The surface this nanobody covers on an integrase from Enterococcus cecorum spans helices, strands and loops, with hydrophobic side chains lying among charged ones. Every structure and outcome described here is computed, and none comes from a measurement.

Target sequence: MLIKKSEFLRRYGPRDTPMSPSTYHRRMKALKETPFFSDAYQEVTSNEVYIDTEMYDEYIRWRSHNRRKGTKYIEPLEWLKGVRK

Starting binder: EVQLVESGGGLVQPGGSLRLSCAASGFTSDASIESWVRQAPGKGLEWIGRILAGISTAYNPSLKSLVTISRDNSKNTLYLQMNSLRAEDTATYYCARADASRPINSFNLGGMDYWGQGTTVTVSS

A model of the two together, with the target as the first chain:
């Protein structure tokens, strides 16, 4: 589901606090550089951005898995095939 | 050898519903970005929405209440369900597909590798 950037900042920030501009920039830069998951970032115009929260949540799960000690790296496509049942 | 073929267009009355199909053949990957795009007479291309990796749908916010995208994996076919059609929905409807092995943004349409020839929908009483 696409939500506006303003709603994304409120929903994905720390408890009761919107996500900071610097954190948002860093996370979107990483998202936009990741195959498949980059399409969660939808720039309609320079001033109108939407985030696909279903894909962003899956991106976070994928990223957490790959960062854990002892786990084998999984490519985004391979990960998504496992979710697609 | 890769093909996308749209079908299901035609004449419908205002308020009606229509389901378009996009049959895909010749592709070797089942994970992609599959999109519907339309072009009204005399207008530019308008992104309708996409399904990503067969899992996640996203829609143009101006159209989200009117359309549903789905696919049938066994038939390798993409669907666009349109409801409450109005005269302004008259357009040629295209399906498009991108291999998302690289970062792309489907909304800007620049990353779509394959396009169908289109099917025409006319909404008129």
């Amino acid at each position: 589901m696409l939500i506006k950037k303003s709603e994304f900042l409120r929903r994905y920030g720390p408890r009761d606090t919107p996500m900071s501009p610097s954190t948002y920039h860093r996370r979107m830069k990483a998202l936009k550089e990741t195959p498949f998951f980059s399409d969660a970032y939808q720039e309609v115009t320079s001033n109108e951005v939407y985030i696909d929260t279903e894909m962003y949540d899956e991106y976070i799960r994928w990223r957490s898995h790959n960062r854990r000690k002892g786990t084998k790296y999984i490519e985004p496509l391979e990960w998504l095939k496992g979710v697609r049942k | 050898e890769v093909q996308l073929v749209e079908s299901g267009g035609g004449l419908v009355q205002p308020g009606g519903s229509l389901r378009l199909s996009c049959a895909a053949s010749g592709f070797t990957s089942d994970a992609s970005i599959e999109s519907w795009v339309r072009q009204a007479p005399g207008k530019g291309l308008e992104w309708i929405g996409r399904i990503l990796a067969g899992i996640s749908t996203a829609y143009n916010p101006s159209l989200k209440s009117l359309v549903t995208i789905s696919r049938d994996n066994s038939k390798n076919t993409l669907y666009l369900q349109m409801n409450s059609l109005r005269a302004e929905d008259t357009a040629t409807y295209y399906c498009a597909r991108a291999d998302a092995s690289r970062p792309i943004n489907s909304f800007n349409l620049g990353g779509m590798d394959y396009w169908g020839q289109g099917t025409t929908v006319t909404v008129s009483s």

Numbering is sequential along each chain and follows no antibody scheme. Every change is made in the binder, and each mutant is compared with the parent sequence, meaning the best design so far.

Binder G54 in CDR2 only grazes target R84, and S101 in CDR3 brushes target P35 and F36. Does G54D/S101F bring stronger predicted binding than the parent sequence has?

Prediction: No, binding weakens greatly, and the parent sequence stays. No reliable bound arrangement emerges. Either larger side chain might crowd the interface, but their effects cannot be separated.

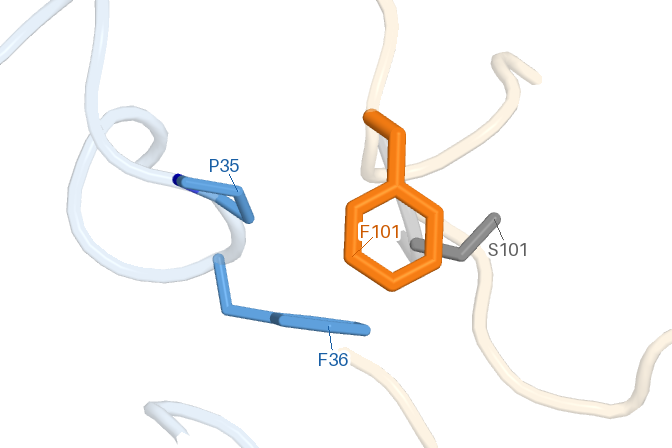
S101F beside target P35 and F36, with the old side chain gray, the new one orange and target residues blue. Here and below, any dashes link polar atoms that lie close in one sampled model; the text goes by what most predictions agree on, which may be fewer bonds.

Binder A31 in CDR1 rests on target F36 and L77, A53 in CDR2 meets target L80, and S106 in CDR3 hydrogen-bonds to target D39 through backbone and side chain. Would you keep A31L/A53G/S106L or drop it?

Prediction: Keep it; binding improves, and all three changes enter the parent sequence. L31 reaches target L80 as well as F36 and L77, while G53 skims target R84. L106 lies against target Q42 and bonds to it through the backbone. Added hydrophobic contact may help, though no single change can take the credit.

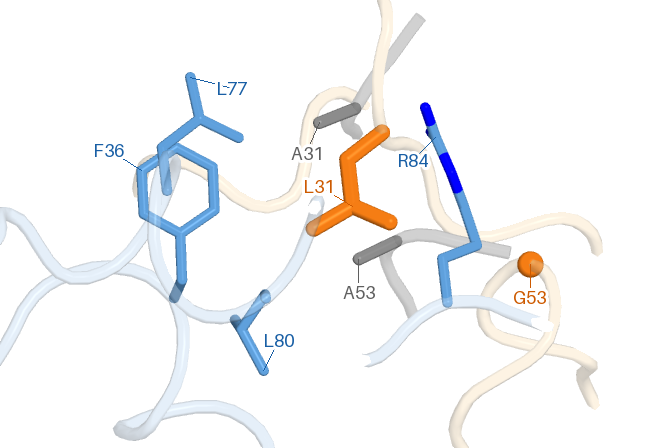
A31L and A53G with target F36, L77, L80 and R84.

Binder S56 in CDR2 hydrogen-bonds to target D52 and E54 and touches M55. In CDR3, P103 hardly meets target S38, whereas F107 nestles against target L2, Q42, V44 and Y50. Does S56K/P103S/F107L weaken or strengthen modelled binding?

Prediction: It weakens binding severely and is discarded. The binder cannot be placed with confidence. Losing the serine's bonds, the proline's stiffness or the aromatic ring could each contribute.

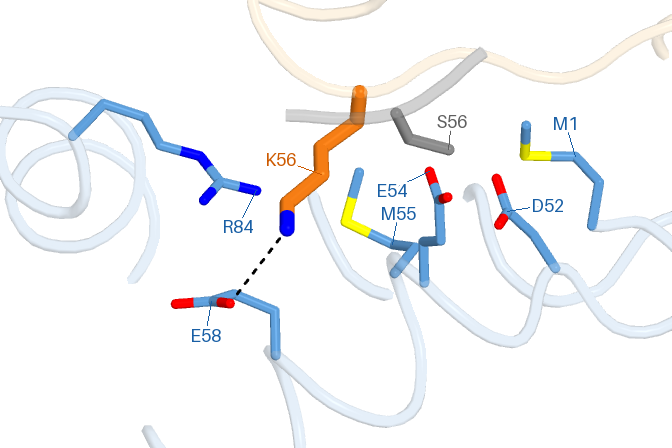
S56K with target D52, E54, M55 and E58.

Binder L109 in CDR3 has no lasting contact with the target. Might L109P reduce the binder's predicted hold?

Prediction: No, the hold becomes firmer, and L109P is carried forward. Proline makes no lasting contact either. Elsewhere, the backbone of binder I104 gains a hydrogen bond to target D39, while binder R50 loses its salt bridge to that residue and binder N105 its bond to target E43. Proline restricts the backbone, so it may favor a loop shape suited to binding.

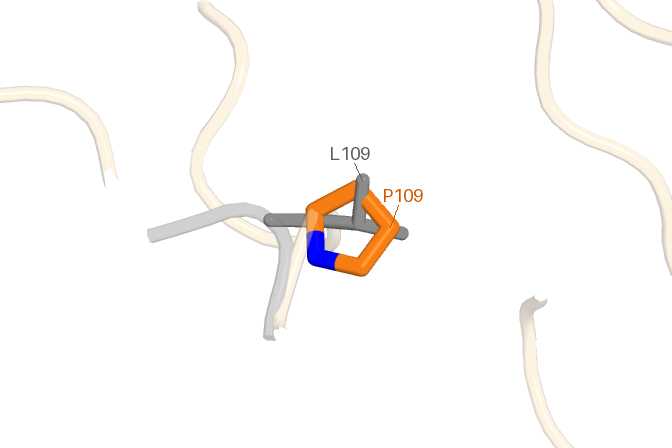
L109P, with no target residue near enough to be drawn.

Binder A100 in CDR3 sits against target F36. What is the verdict on A100G?

Prediction: Neutral, so the parent sequence keeps alanine. Glycine only just reaches target F36, which suggests that the methyl group's contact is worth little in this setting.

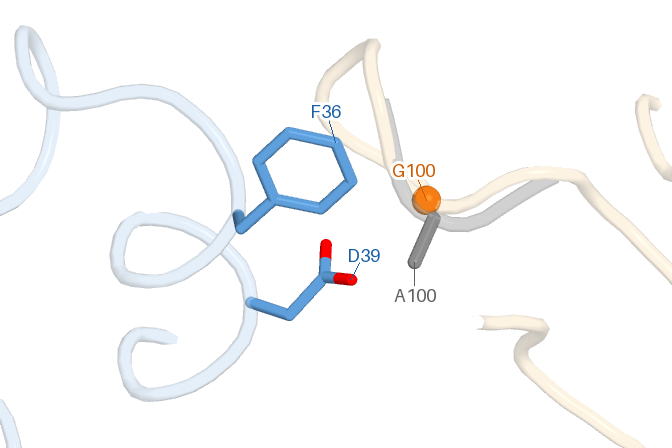
A100G with target F36 and D39.

The ring of binder F107 covers the target's strand residues L2, Q42, V44 and Y50. Does F107R lead to stronger computed binding?

Prediction: No, binding is far weaker, and phenylalanine stays. Arginine finds no stable partner, the binder shifts, and backbone hydrogen bonds from binder T57 and I104 to the target disappear. A flexible, charged side chain probably suits this largely hydrophobic patch poorly.

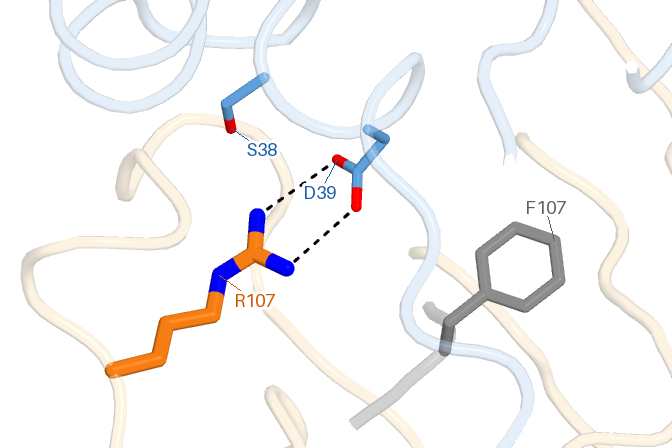
F107R with target S38 and D39, the old binder laid onto the new pose.

Binder S101 now leans on target F36. Is S101P a mutant to keep or to drop?

Prediction: Drop it; binding suffers badly. No trustworthy complex is found. Proline removes a backbone hydrogen-bond donor and limits the chain's angles, which may distort this part of CDR3.

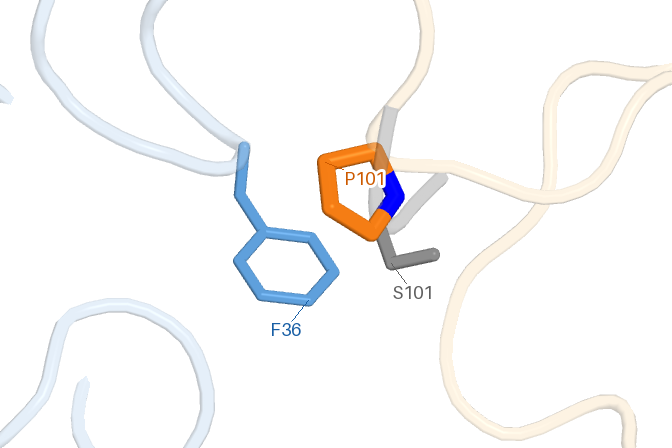
S101P beside target F36.

Binder S56 bonds to the acidic target residues D52 and E54 and contacts M55. Does S56K alone weaken or strengthen predicted binding?

Prediction: It weakens binding, so serine remains. Lysine holds no steady contact despite the acids nearby. Binder R50 regains its salt bridge to target D39, but backbone bonds from binder T57 to target E54 and from binder I104 to target D39 are lost. Opposite charge apparently helps little unless the side chain can settle beside its partner.

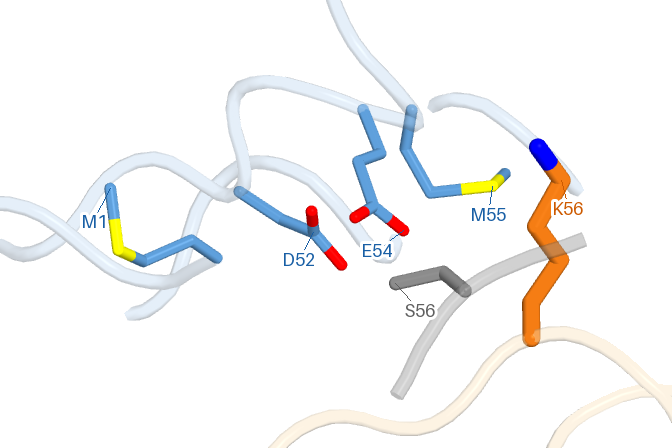
S56K with target M1, D52, E54 and M55.

Binder I55 in CDR2 fits against target M55, L80 and R84. If you don't mind the question, does I55Q reduce the modelled hold?

Prediction: Yes, the hold is greatly reduced, and the mutant is set aside. It has no dependable binding position. In this parent sequence, a polar amide probably cannot replace isoleucine's hydrophobic contact.

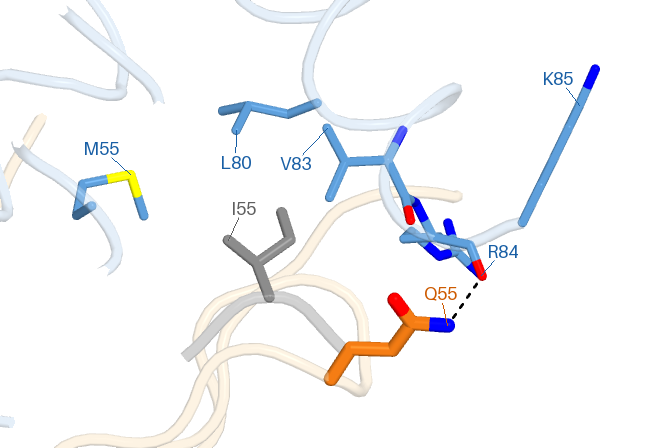
I55Q with target M55, L80, V83, R84 and K85.

Binder T57 in CDR2 uses its backbone to hydrogen-bond to target E54. Your verdict on T57V?

Prediction: Neutral, and threonine is retained. Valine preserves that bond and adds one between its backbone and that of target M1, without evident benefit. The two side chains have similar shapes, and the hydroxyl seems dispensable where the backbone makes the contact.

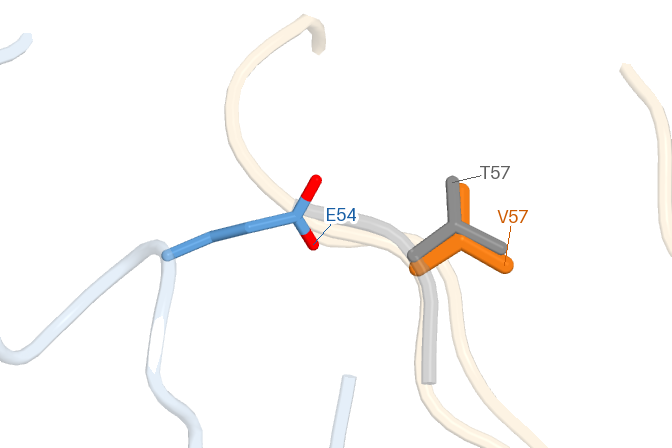
T57V beside target E54.

Binder A100 touches target F36, while binder F107 lies across target L2, Q42, V44 and Y50. Is A100V/F107M expected to bind more strongly than the parent sequence?

Prediction: No, binding falls sharply, and neither change is kept. With no convincing complex to inspect, the cause is uncertain: valine may crowd the loop, methionine may be a poor substitute for a flat ring, or both.

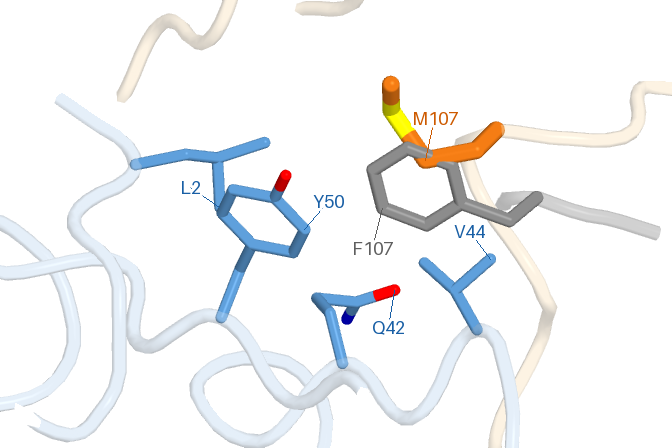
F107M with target L2, Q42, V44 and Y50.

Binder S101 offers a small polar side chain to target F36. Would you keep the more hydrophobic S101V or drop it?

Prediction: Drop it; binding suffers greatly, and the binder's placement becomes uncertain. Together with the proline and phenylalanine mutants, this suggests that the position needs serine's small size or its hydroxyl, even beside an aromatic ring.

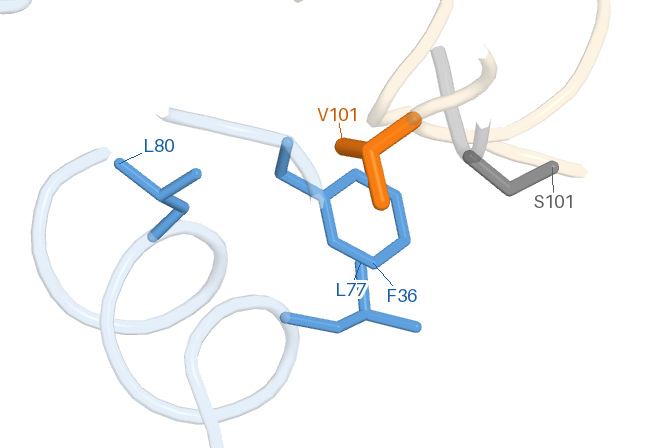
S101V with target F36, L77 and L80, the mutant laid onto the earlier design's pose.

The backbone of binder I104 in CDR3 hydrogen-bonds to target D39 and Q42. Does I104V weaken or strengthen computed binding?

Prediction: Neither; binding is steady, and the parent sequence stands. Valine makes the same bonds, which presumably do not depend on isoleucine's extra carbon.

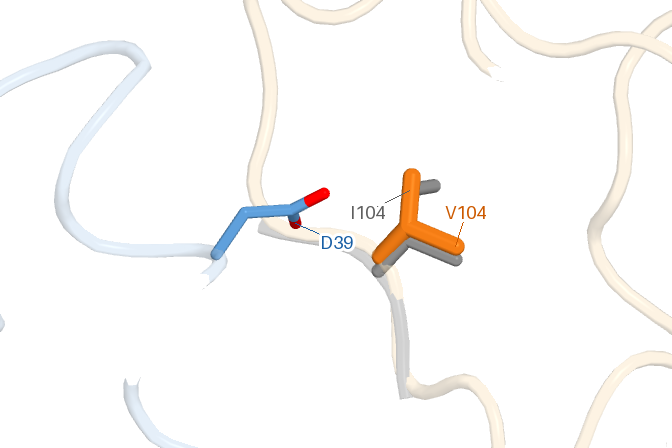
I104V beside target D39.

In CDR1, binder D30 touches target L77 and bonds through its backbone to target R84, while I33 grazes target D39. Binder S101 rests on target F36. May I ask whether D30N/I33V/S101P loosens the predicted hold?

Prediction: Yes, the hold is much reduced, and the mutant is discarded. No clear binding mode remains. S101P does comparable harm alone, so little can be learned about the other two changes.

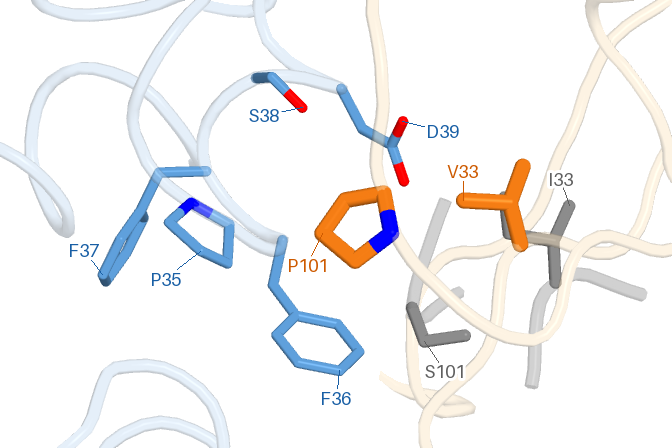
S101P and I33V with target P35, F36, F37, S38 and D39.

Binder F107 contacts target L2, Q42, V44 and Y50. What is the verdict on F107I, which keeps the position hydrophobic?

Prediction: Highly detrimental, so phenylalanine stays. The mutant finds no reliable seat on the target. Hydrophobicity alone seems insufficient, perhaps because a shorter, branched side chain cannot span the patch as the ring does.

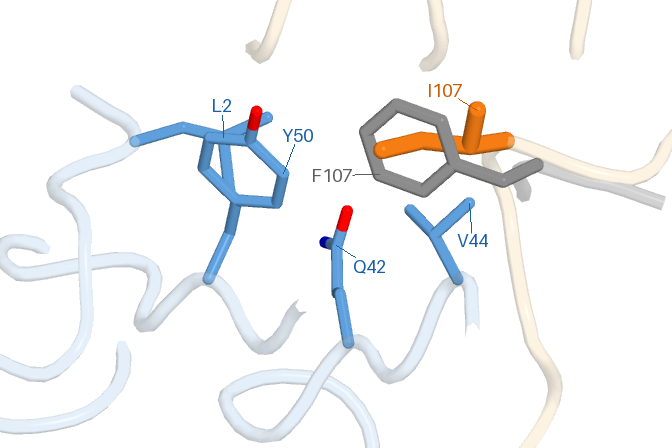
F107I with target L2, Q42, V44 and Y50.

Binder I55 lies against target M55, L80 and R84, and its neighbor S56 bonds to target D52 and E54 and touches M55. Does I55Q/S56W bring about stronger predicted binding?

Prediction: Yes, stronger binding results, and both changes join the parent sequence. W56 spreads over target M55, E58, L80 and V83. Q55 hydrogen-bonds to the backbone of target V83 and touches K85, and binder R50 recovers its salt bridge to target D39.

Since I55Q alone is harmful in the same background, adding tryptophan is what reverses the outcome. Its ring plausibly takes over isoleucine's hydrophobic role, freeing glutamine to make a polar contact. S56W is not tested alone, so whether glutamine adds anything remains open.

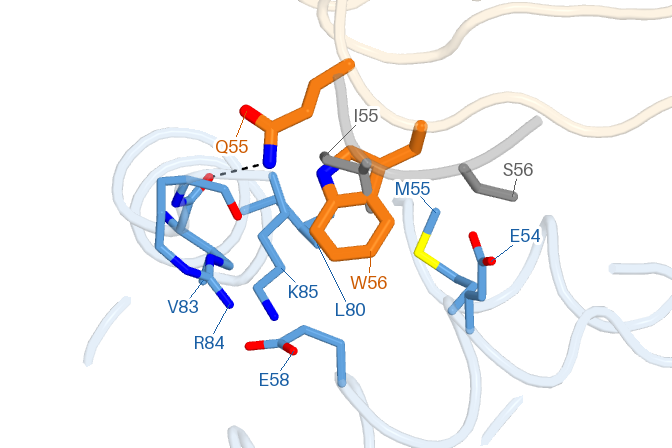
S56W and I55Q with target M55, E58, L80, V83 and K85.

Binder W56 covers target M55, E58, L80 and V83, while binder L106 touches target Q42 and bonds to it through the backbone. Should W56Y/L106S be kept or dropped?

Prediction: Drop it; binding suffers. Tyrosine adds a hydrogen bond to target E58 but does not reach V83, and binder Q55 loses its contacts with target V83 and K85. Serine keeps the backbone bond to target Q42 and trades packing for another hydrogen bond. The new polar bonds may not repay the lost nonpolar contact, although neither change is isolated.

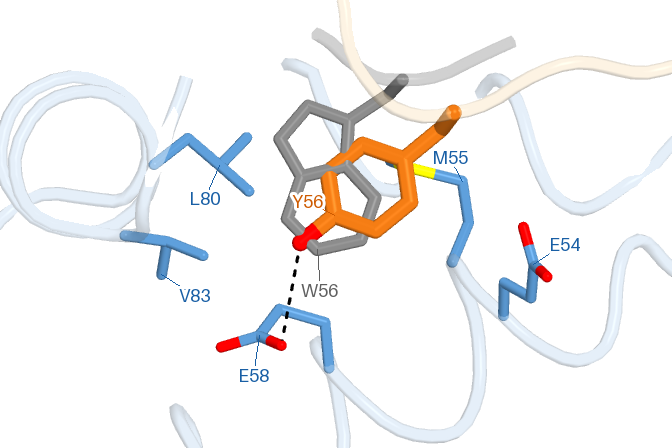
W56Y with target E54, M55, E58, L80 and V83.

Binder L52 in CDR2 rests against target M55. Does L52Y weaken or strengthen modelled binding?

Prediction: It weakens binding, and leucine is retained. Tyrosine still meets target M55, adds contact with D39 and bonds to the backbone of F36, but binder Q55 loses its bond to target V83. The contacts do not clearly explain the decline; the larger ring may displace the rest of CDR2.

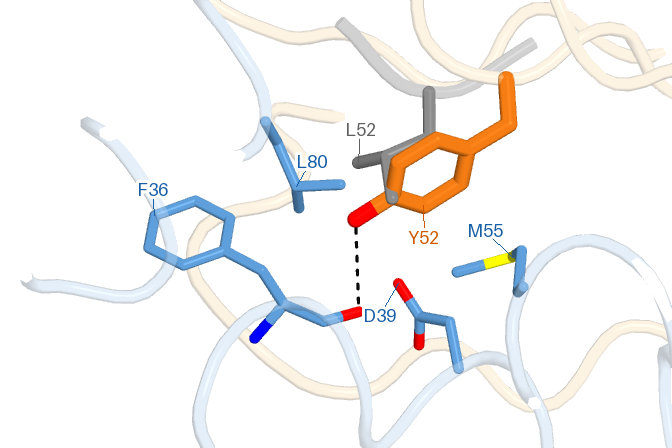
L52Y with target F36, D39, M55 and L80.

Binder A100 now both touches target F36 and shares a backbone-to-backbone hydrogen bond with it. Forgive the question, but does A100G reduce the predicted hold of this parent sequence?

Prediction: No, the hold becomes firmer, and glycine is adopted. G100 gives up the packing but keeps the backbone bond. Binder S32 now meets target F36, and binder Q55 gains bonds to the backbones of target L80 and K81, while binder L31 leaves target F36 and L77. Removing the methyl group may let the binder settle differently. The same change is neutral before I55Q/S56W, so its value appears to depend on the surrounding sequence.

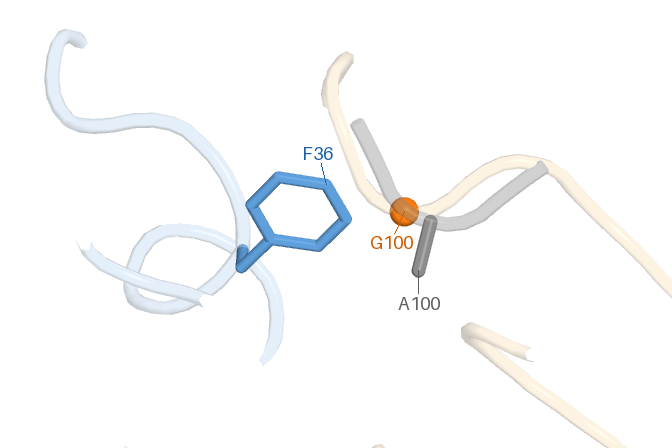
A100G beside target F36.

The best design overall carries A31L/A53G/I55Q/S56W/A100G/S106L/L109P. It is predicted to bind far better than the starting binder, and its interface is modelled with confidence.

Final binder: EVQLVESGGGLVQPGGSLRLSCAASGFTSDLSIESWVRQAPGKGLEWIGRILGGQWTAYNPSLKSLVTISRDNSKNTLYLQMNSLRAEDTATYYCARADGSRPINLFNPGGMDYWGQGTTVTVSS

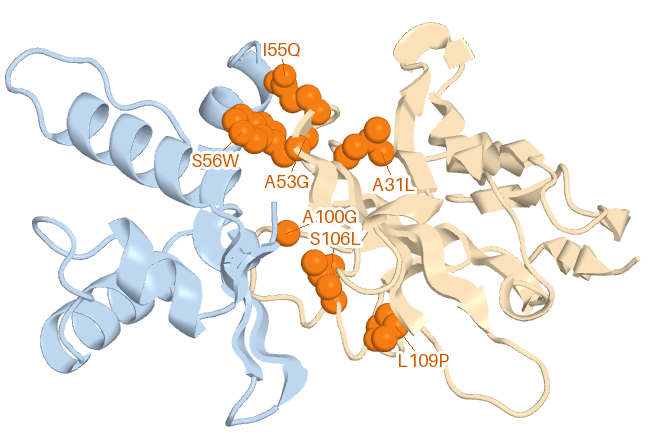
The whole final complex, with the target pale blue, the binder pale orange and the side chains that differ from the start as orange spheres.

For this target, the predictions favor a binder with two aromatic anchors. Phenylalanine at 107 covers target L2, Q42, V44 and Y50, and every mutant that replaces it fares far worse. Tryptophan at 56 covers the target surface around M55, L80 and V83, paired with a glutamine at 55 that bonds to the target backbone at L80, K81 and V83. Around these anchors, the final model has salt bridges from binder R50 to target D39 and D52, and from binder D30 to target K81.

In CDR3, the predictions favor small residues beside target F36: serine at 101 and, once Q55 and W56 are present, glycine at 100. Binder positions 104 and 106 hold target Q42 through their backbones, with isoleucine or valine tolerated at 104 and leucine adding packing at 106. Proline at 109 is favored without a steady contact of its own.

The computed results argue against proline or valine at binder position 101, lysine at 56, tyrosine at 52, glutamine at 55 without the neighboring tryptophan, and above all against giving up the ring at 107.